Side-chain replacements in a minibinder directed at a DUF3168 domain-containing protein

The starting design was a helical minibinder of 70 residues, modelled against strands and loops of its target, a DUF3168 domain-containing protein or possibly one domain of it. All structures and effects on binding reported here were computed, not measured.

Target sequence: MSNNPYNEIFQTIIELSQKQGYDTFDYLPDENQSYPFVFVGNQQNTDIPTKDRTLGTTHIQIDVYAEFNYRSEVADIIDDLQTAIASNDTTEHFKYRVTDTSSQMIPDRTTEIALWHGILEMDVRYL

Starting design: HPPTAAEIRFRRALGSISNPMAFRQWAVRRLEKKLRKDPGNGEIERKIAIVQEAYGAFLAEYERVAARLQ

Computed backbone of the complex, before any changes:
């Protein structure tokens, strides 16, 4: 069996978020979960064939949900995650590099309560 | 065959739409739990309708983008 770099990157991101102290989920939590929390639920993988070997990029979306009064906490979580993921360059078996990031914060009143929804998107290449 | 740049963009758009959809399904489950404890509460029923309408809008966009990949 070979190791899966995309799965290792995904799992490393979960672990880094948990290490920062955030409630972090790869599927949405049970109905009792309080805000804020982090959801890492979408991953898009693209293999990049080269003459010598296959490389690849994974695109990961990280969602942060917080109550309306906690906009600054969403911004802090996004900054902490972006920094932690970029500063760590390895998984169990692979080195990786963050090649692109973007983030946004969106107020949302079309859910159970008024929320700030933070979105951190990252392109990560394994090496 | 490797995916085109357009296919990559559409797949990423689908992902960005699917997360708000999943979140709204979760939010409806939380509201339904509250409604079971307070049956007939019109405010809870109104909130469910708002979240379900937003879910439907995301689903329509998801289907439109998915059609571009076919």
């Amino acid at each position: 069996m070979s190791n899966n770099p995309y799965n290792e990157i995904f799992q490393t991101i979960i672990e880094l978020s948990q290490k920062q102290g955030y409630d972090t989920f790869d599927y949405l939590p049970d109905e009792n979960q309080s805000y804020p929390f982090v959801f890492v639920g979408n991953q898009q993988n693209t293999d990049i064939p080269t003459k010598d070997r296959t490389l690849g990029t994974t695109h990961i979306q990280i969602d942060v949900y917080a109550e309306f009064n906690y906009r600054s906490e969403v911004a802090d979580i996004i900054d902490d995650l972006q920094t932690a993921i970029a500063s760590n360059d390895t998984t169990e078996h692979f080195k990786y590099r963050v090649t692109d990031t973007s983030s946004q914060m969106i107020p949302d009143r079309t859910t159970e309560i008024a929320l700030w929804h933070g979105i951190l998107e990252m392109d990560v290449r394994y090496l | 065959h490797p995916p085109t740049a357009a296919e990559i963009r559409f797949r990423r758009a689908l992902g960005s739409i699917s997360n708000p959809m999943a979140f709204r399904q979760w939010a409806v489950r939380r509201l339904e739990k509250k409604l079971r404890k307070d049956p007939g509460n019109g405010e809870i029923e109104r909130k469910i309708a708002i979240v379900q309408e937003a879910y439907g809008a995301f689903l329509a966009e998801y289907e439109r983008v998915a059609a571009r990949l076919q």

Helix 1 of the binder supplied most of the interface. Over the strands, Arg12 paired with target Asp123 and lay against target His59, while Asn19 hydrogen-bonded to target Asp63. Phe23 and Trp26 occupied a largely hydrophobic patch, and Arg24, Arg29 and Arg30 met acidic side chains. From helix 2, Ile50 and Val51 rested on target Thr110 and Thr111, respectively. Each round altered the parent sequence, meaning the best design up to that point. Residues not identified as the target's belong to the binder.

In round 1, the binder bearing glutamine in place of Gly15, alanine in place of Trp26 and asparagine in place of Arg29 was predicted to bind far worse than the parent sequence. It could not be placed reliably on the target. Trp26 had covered target Leu28, Pro29, Tyr35 and Phe37 and hydrogen-bonded to the backbone of target Pro29 and Asp30, while Arg29 had paired with target Glu31. Losing the large indole ring was a plausible cause, although no replacement was tested alone.

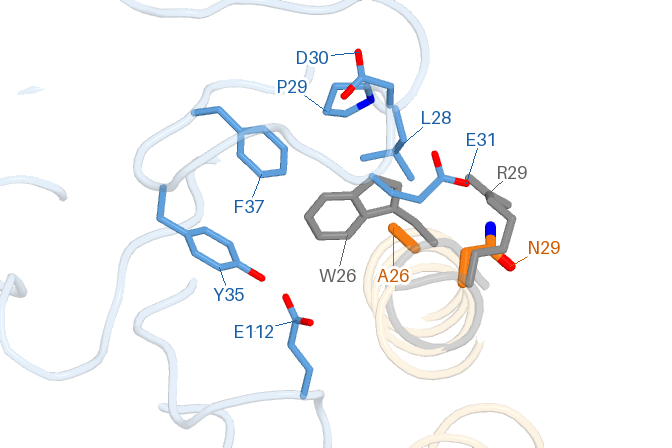
Alanine in place of Trp26 and asparagine in place of Arg29, overlaid on the parent pose, with old side chains gray, new ones orange and target residues, including Leu28, Glu31 and Tyr35, blue. These views use one predicted model apiece and draw its polar contacts as dashes; the discussion ignores those that don't recur across predictions.

Following the introduction of arginine in place of Gly15 in round 2, the complex showed impaired predicted binding. Glycine had only grazed target Asn42, Gln44 and Gln61. Arginine lay against target Asn42 and Gln44, and Asn19 gained a hydrogen bond to target Asn42. The added contacts did not explain the decline.

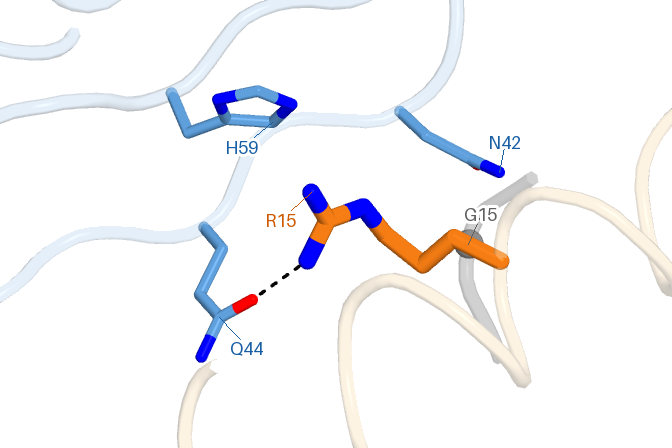
Arginine in place of Gly15, with target Asn42, Gln44 and His59.

Round 3 put phenylalanine in place of Gly15, and computed affinity was neither raised nor lowered appreciably. The ring settled against target Asn42 and Gln61. Together with the arginine result, this suggested that covering these polar strand residues offered little, and glycine was retained.

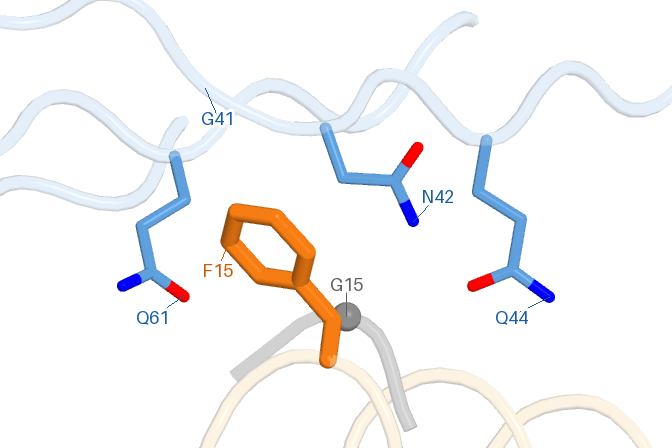
Phenylalanine in place of Gly15, with target Asn42, Gln44 and Gln61.

Threonine in place of Arg24, in round 4, pushed predicted binding sharply downward. Arginine had formed a salt bridge with target Asp108 and a hydrogen bond with target Thr110, whereas the variant had no dependable binding mode. A short, neutral side chain probably could not span the distance to these partners.

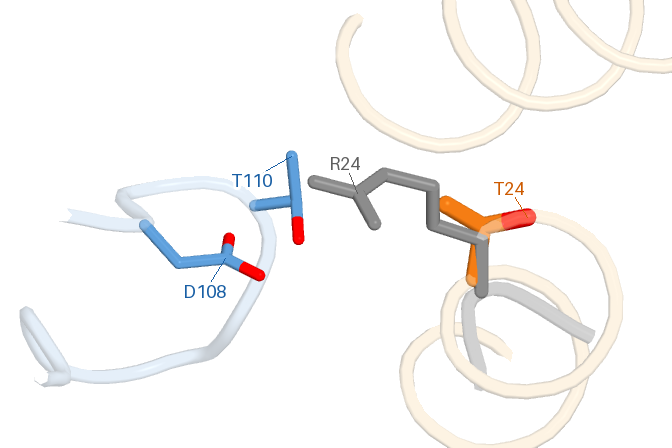
Threonine in place of Arg24, with target Asp108 and Thr110.

When serine was put in place of Arg30 in round 5, the modelled association weakened greatly. Arg30 had linked two target loops, hydrogen-bonding to the backbone of Glu31 and Gln33 in one and pairing with Glu112 in the other. Serine presumably lacked the length and charge to do so, and the binder's position became uncertain.

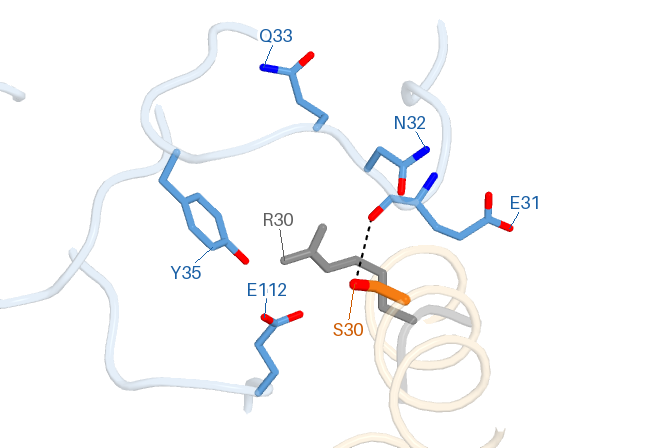
Serine in place of Arg30, with target Glu31, Gln33 and Glu112.

In round 6, the combination of histidine in place of Arg29, tyrosine in place of Arg30 and leucine in place of Ile50 seemed to hurt predicted binding severely. No trustworthy complex emerged. Removing the arginines that faced target Glu31 and Glu112 was a likely cause, but could not be separated from the change beside target Thr110.

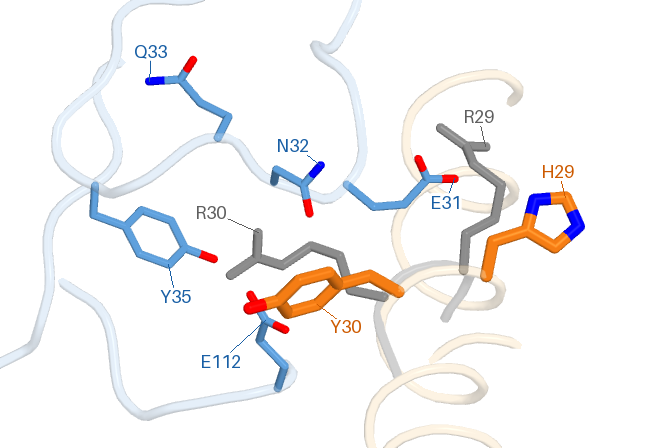
Tyrosine in place of Arg30 and histidine in place of Arg29, overlaid on the parent pose, with target Glu31, Gln33 and Glu112.

The binder of round 7, bearing valine in place of Arg11, tyrosine in place of Phe23 and glutamine in place of Ala27, was expected to bind far worse than the parent sequence. Its placement was unresolved. Arg11 and Ala27 had been marginal to the interface, whereas Phe23 had nestled among target Tyr35, Phe37, Tyr65, Thr111 and Leu115. Burying a hydroxyl group there may have been costly, although the other replacements could have contributed.

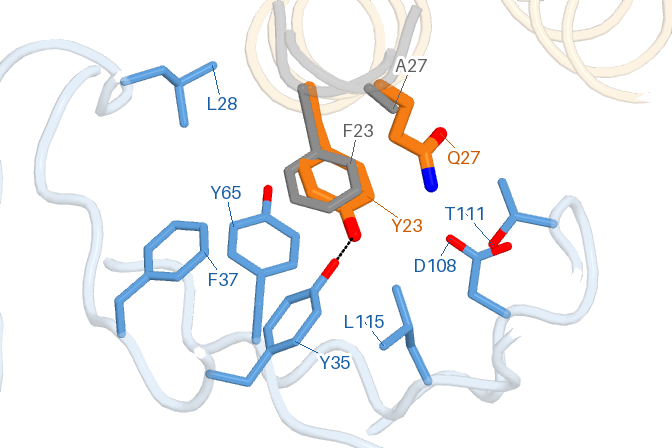
Tyrosine in place of Phe23 and glutamine in place of Ala27, with target Tyr35, Phe37, Tyr65 and Leu115.

Following the introduction of tyrosine in place of Asn19 in round 8, the complex showed improved predicted binding. The hydrogen bond to target Asp63 gave way to contacts with target Leu28, Phe39 and Tyr65, and Ala22 also met target Leu28. The backbone of Ile8 gained a hydrogen bond to target Gln44. Wider hydrophobic coverage apparently outweighed the separation of Arg12 from target Asp123 and of Trp26 from target Tyr35. This variant became the parent sequence.

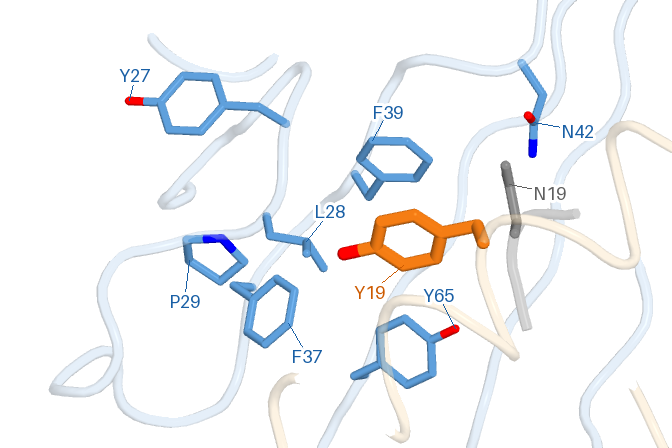
Tyrosine in place of Asn19, with target Leu28, Phe39 and Tyr65.

Round 9 put asparagine in place of Ala27, and computed affinity was raised. Alanine had scarcely reached target Glu112. Asparagine fitted against target Thr111 and Glu112 and hydrogen-bonded to the latter's backbone, while Lys34 gained a salt bridge to the same glutamate. A small amide appeared well suited to this exposed loop backbone, and it was carried forward with Tyr19.

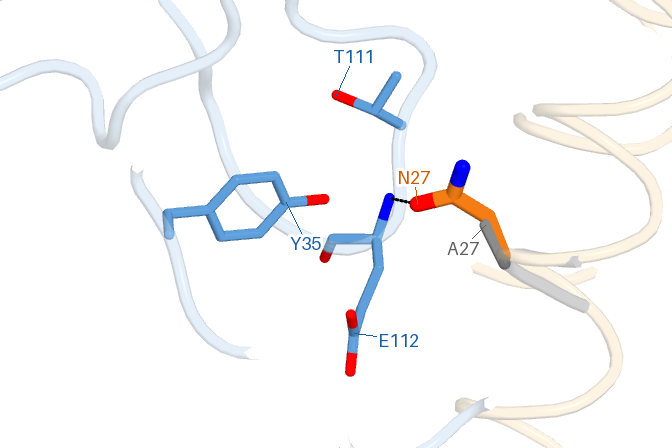
Asparagine in place of Ala27, with target Tyr35, Thr111 and Glu112.

Histidine in place of Arg24, in round 10, drove predicted binding far downward. Shorter and mostly uncharged, histidine only brushed target Asp108 and Thr110, forfeiting the salt bridge and hydrogen bond. Arg12, Ala22 and Phe23 also lost contacts with target Gln44, Leu28 and Phe37, respectively, suggesting a loosening along the helix. The parent sequence was unchanged.

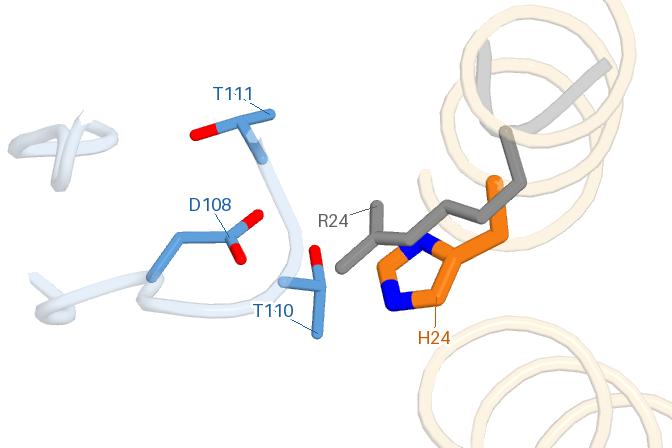
Histidine in place of Arg24, with target Asp108, Thr110 and Thr111.

When alanine was put in place of Gly56 in round 11, the modelled association persisted essentially unchanged. Neither residue at this helix 2 position engaged the target consistently, and the replacement was not kept.

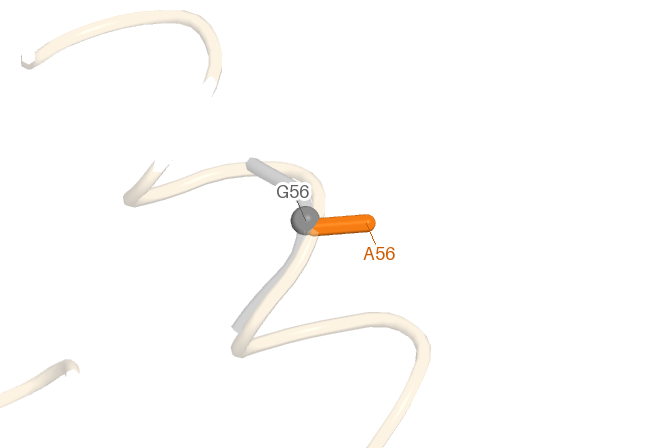
Alanine in place of Gly56, with no target residue near enough to be drawn.

In round 12, the combination of asparagine in place of Tyr19, serine in place of Pro20 and histidine in place of Arg24 seemed to help predicted binding. Asn19 recovered its hydrogen bond to target Asp63 and touched target Phe39. His24 now hydrogen-bonded to the backbone and side chain of target Thr110 and leaned on target Thr111. Along the strands, Arg12 regained target Asp123, Ser16 bonded to target Gln61, and the backbone of Arg11 took over from Ile8 and Arg12 at target Gln44.

Like the proline before it, Ser20 made no lasting contact. Because histidine alone had fared badly, the changes at position 19, position 20 or both may have let the helix sit in a way that suited it. No single replacement could be credited, and all three entered the parent sequence.

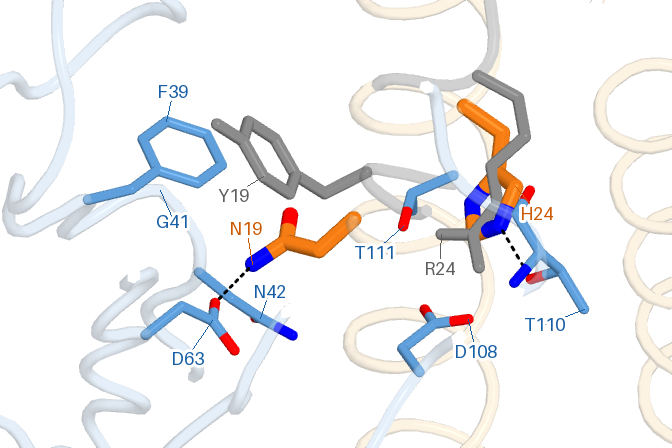
Asparagine in place of Tyr19 and histidine in place of Arg24, with target Phe39, Asp63, Thr110 and Thr111.

In round 13, the binder bearing methionine in place of Arg30 was predicted to hold the target far less well than the parent sequence. Methionine lay along target Asp30 and Glu31 but reproduced neither the backbone hydrogen bonds nor the salt bridge to target Glu112. Strand contacts from Arg11, Ser16 and Asn19 also lapsed, and a new pairing of Lys33 with target Glu31 did not compensate. Length without the guanidinium group thus appeared insufficient.

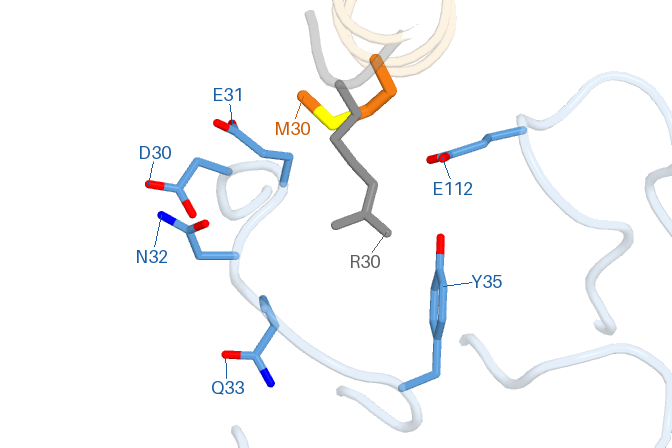
Methionine in place of Arg30, with target Asp30, Glu31, Gln33 and Glu112.

Following the introduction of tyrosine in place of Gly15, tyrosine in place of Phe23 and arginine in place of Lys47 in round 14, predicted binding was greatly impaired. No reliable arrangement was found. Gly15 and Lys47 had only skimmed the target, so suspicion again fell on a hydroxyl group entering the site around target Tyr35, Tyr65 and Leu115, although Tyr23 was never examined alone.

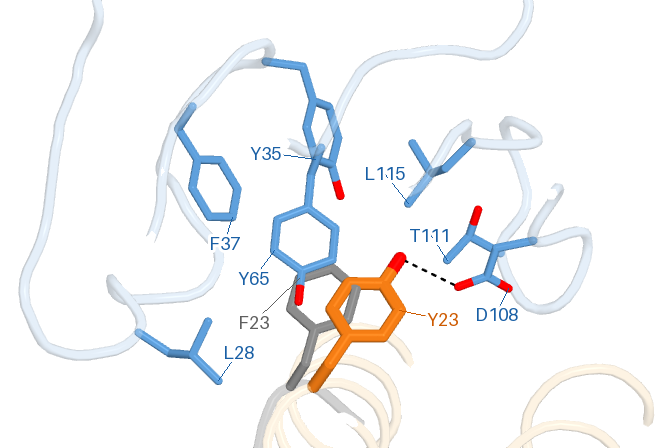
Tyrosine in place of Phe23, with target Tyr35, Tyr65, Thr111 and Leu115.

Round 15 put histidine in place of Arg29, and computed affinity stayed about level. The salt bridge and packing with target Glu31 dwindled to a glancing contact. That ion pair seemed dispensable, perhaps because Trp26 and Arg30 also engaged the glutamate. The parent sequence kept Arg29.

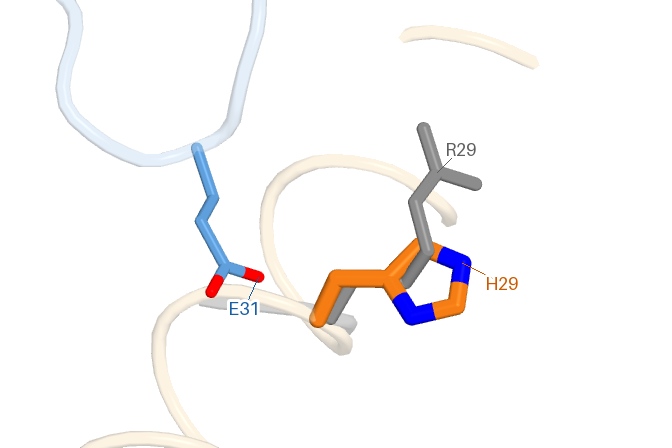
Histidine in place of Arg29, with target Glu31.

In round 16, valine in place of Ile8, glutamate in place of Arg12 and proline in place of Arg30 pushed predicted binding steeply downward. The complex was too uncertain to interpret. Ile8 had made no persistent contact, but glutamate could have been repelled by target Asp123, and proline both removed the loop-linking arginine and risked distorting helix 1. Their separate effects were unknown.

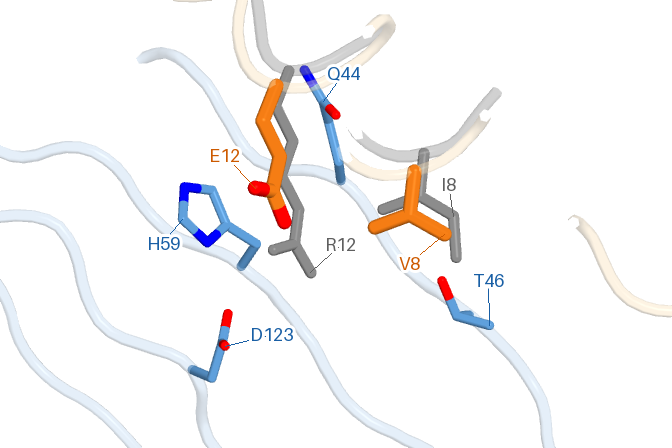
Glutamate in place of Arg12 and valine in place of Ile8, with target Gln44, His59 and Asp123.

When round 17 put threonine in place of Ser16, serine in place of Asn19 and leucine in place of His24, the modelled association weakened. Thr16 preserved the hydrogen bond to target Gln61 and added packing there. However, Ser19 hardly reached target Phe39 and Asp63, and Leu24 made only slight contact with target Thr110 and Thr111. Asn27 and Ala54 also lost packing on that loop. The missing hydrogen bonds at positions 19 and 24 offered a likely, unproven explanation.

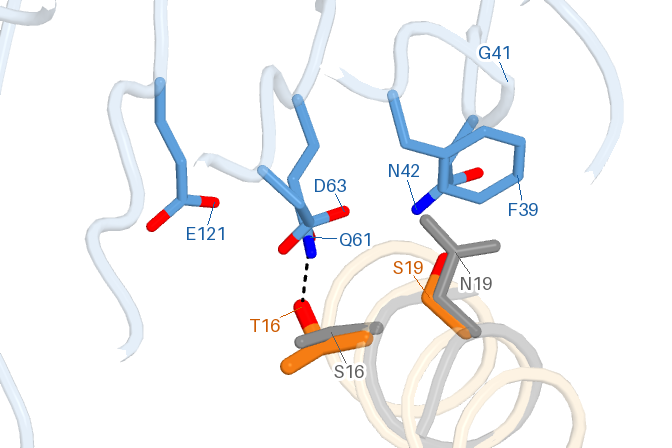
Serine in place of Asn19 and threonine in place of Ser16, with target Phe39, Gln61 and Asp63.

Histidine in place of Pro3, in round 18, seemed to do essentially nothing to predicted binding. This loop proline had been at the fringe of target Thr46, and histidine found no regular partner. Proline was retained.

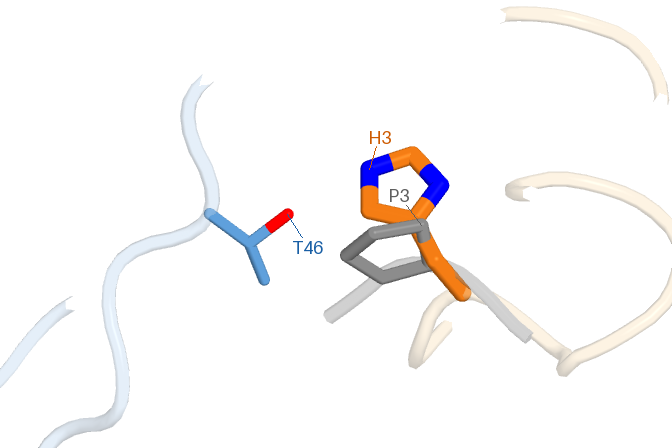
Histidine in place of Pro3, with target Thr46.

In round 19, the binder bearing arginine in place of Asn19, glycine in place of Ala22 and valine in place of Ile50 was expected to bind worse than the parent sequence. Arg19 paired with target Asp63, hydrogen-bonded to the backbone of target Phe39 and stretched across target Phe39, Gly41 and Asn42. Positions 22 and 50 remained peripheral. The contacts did not account for the result, although glycine may have destabilized the helix.

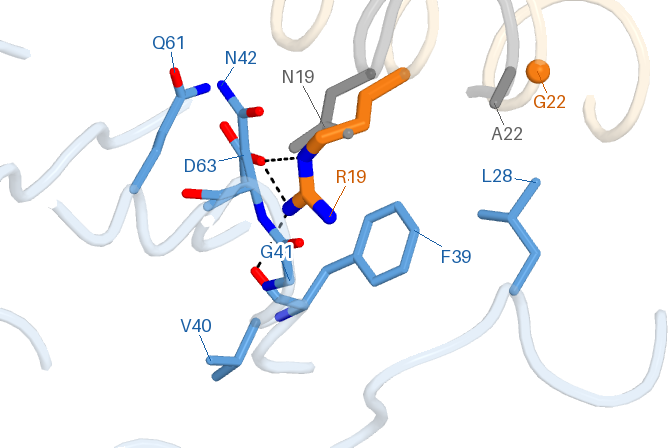
Arginine in place of Asn19 and glycine in place of Ala22, with target Leu28, Phe39, Asn42 and Asp63.

The best design overall came from round 12 and was predicted to bind far better than the starting design, with a confidently modelled interface. It carried serine in place of Pro20, histidine in place of Arg24 and asparagine in place of Ala27, position 19 having returned to asparagine.

Final design: HPPTAAEIRFRRALGSISNSMAFHQWNVRRLEKKLRKDPGNGEIERKIAIVQEAYGAFLAEYERVAARLQ

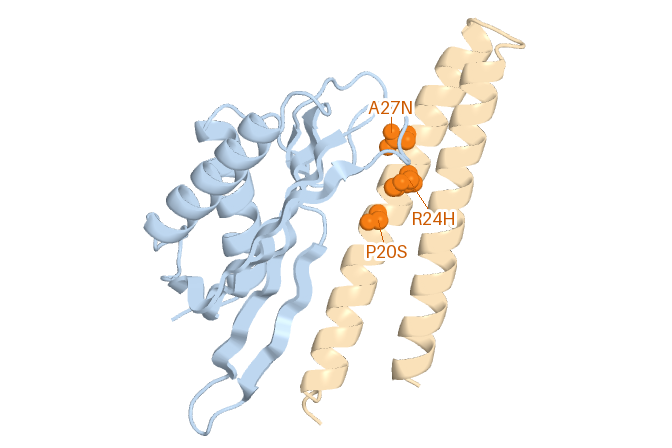
The final complex, with the target pale blue, the binder pale orange and side chains that differ from the starting design shown as orange spheres.

Taken together, the predictions favored a helix presenting Phe23 and Trp26 to the hydrophobic patch around target Tyr35, although these rings were only replaced alongside other residues. The clearest preference was for arginine at position 30, linking the backbone of target Glu31 and Gln33 to target Glu112. Asparagine was favored at position 27, and position 24 called for a hydrogen-bonding side chain that reached target Thr110, either arginine or, in the company of Asn19 and Ser20, histidine. Position 19 accepted tyrosine for packing or asparagine for bonding to target Asp63, depending on its neighbors, while Arg12 and Ser16 supplied polar contacts to the strands.

The predictions argued against serine or methionine at position 30, threonine at position 24 and arginine at position 15. Less directly, they disfavored tyrosine at position 23, a small residue at position 26 and an acid facing target Asp123. Replacements at positions 3, 29 and 56 made little difference on their own, and additional contacts did not by themselves ensure stronger predicted binding.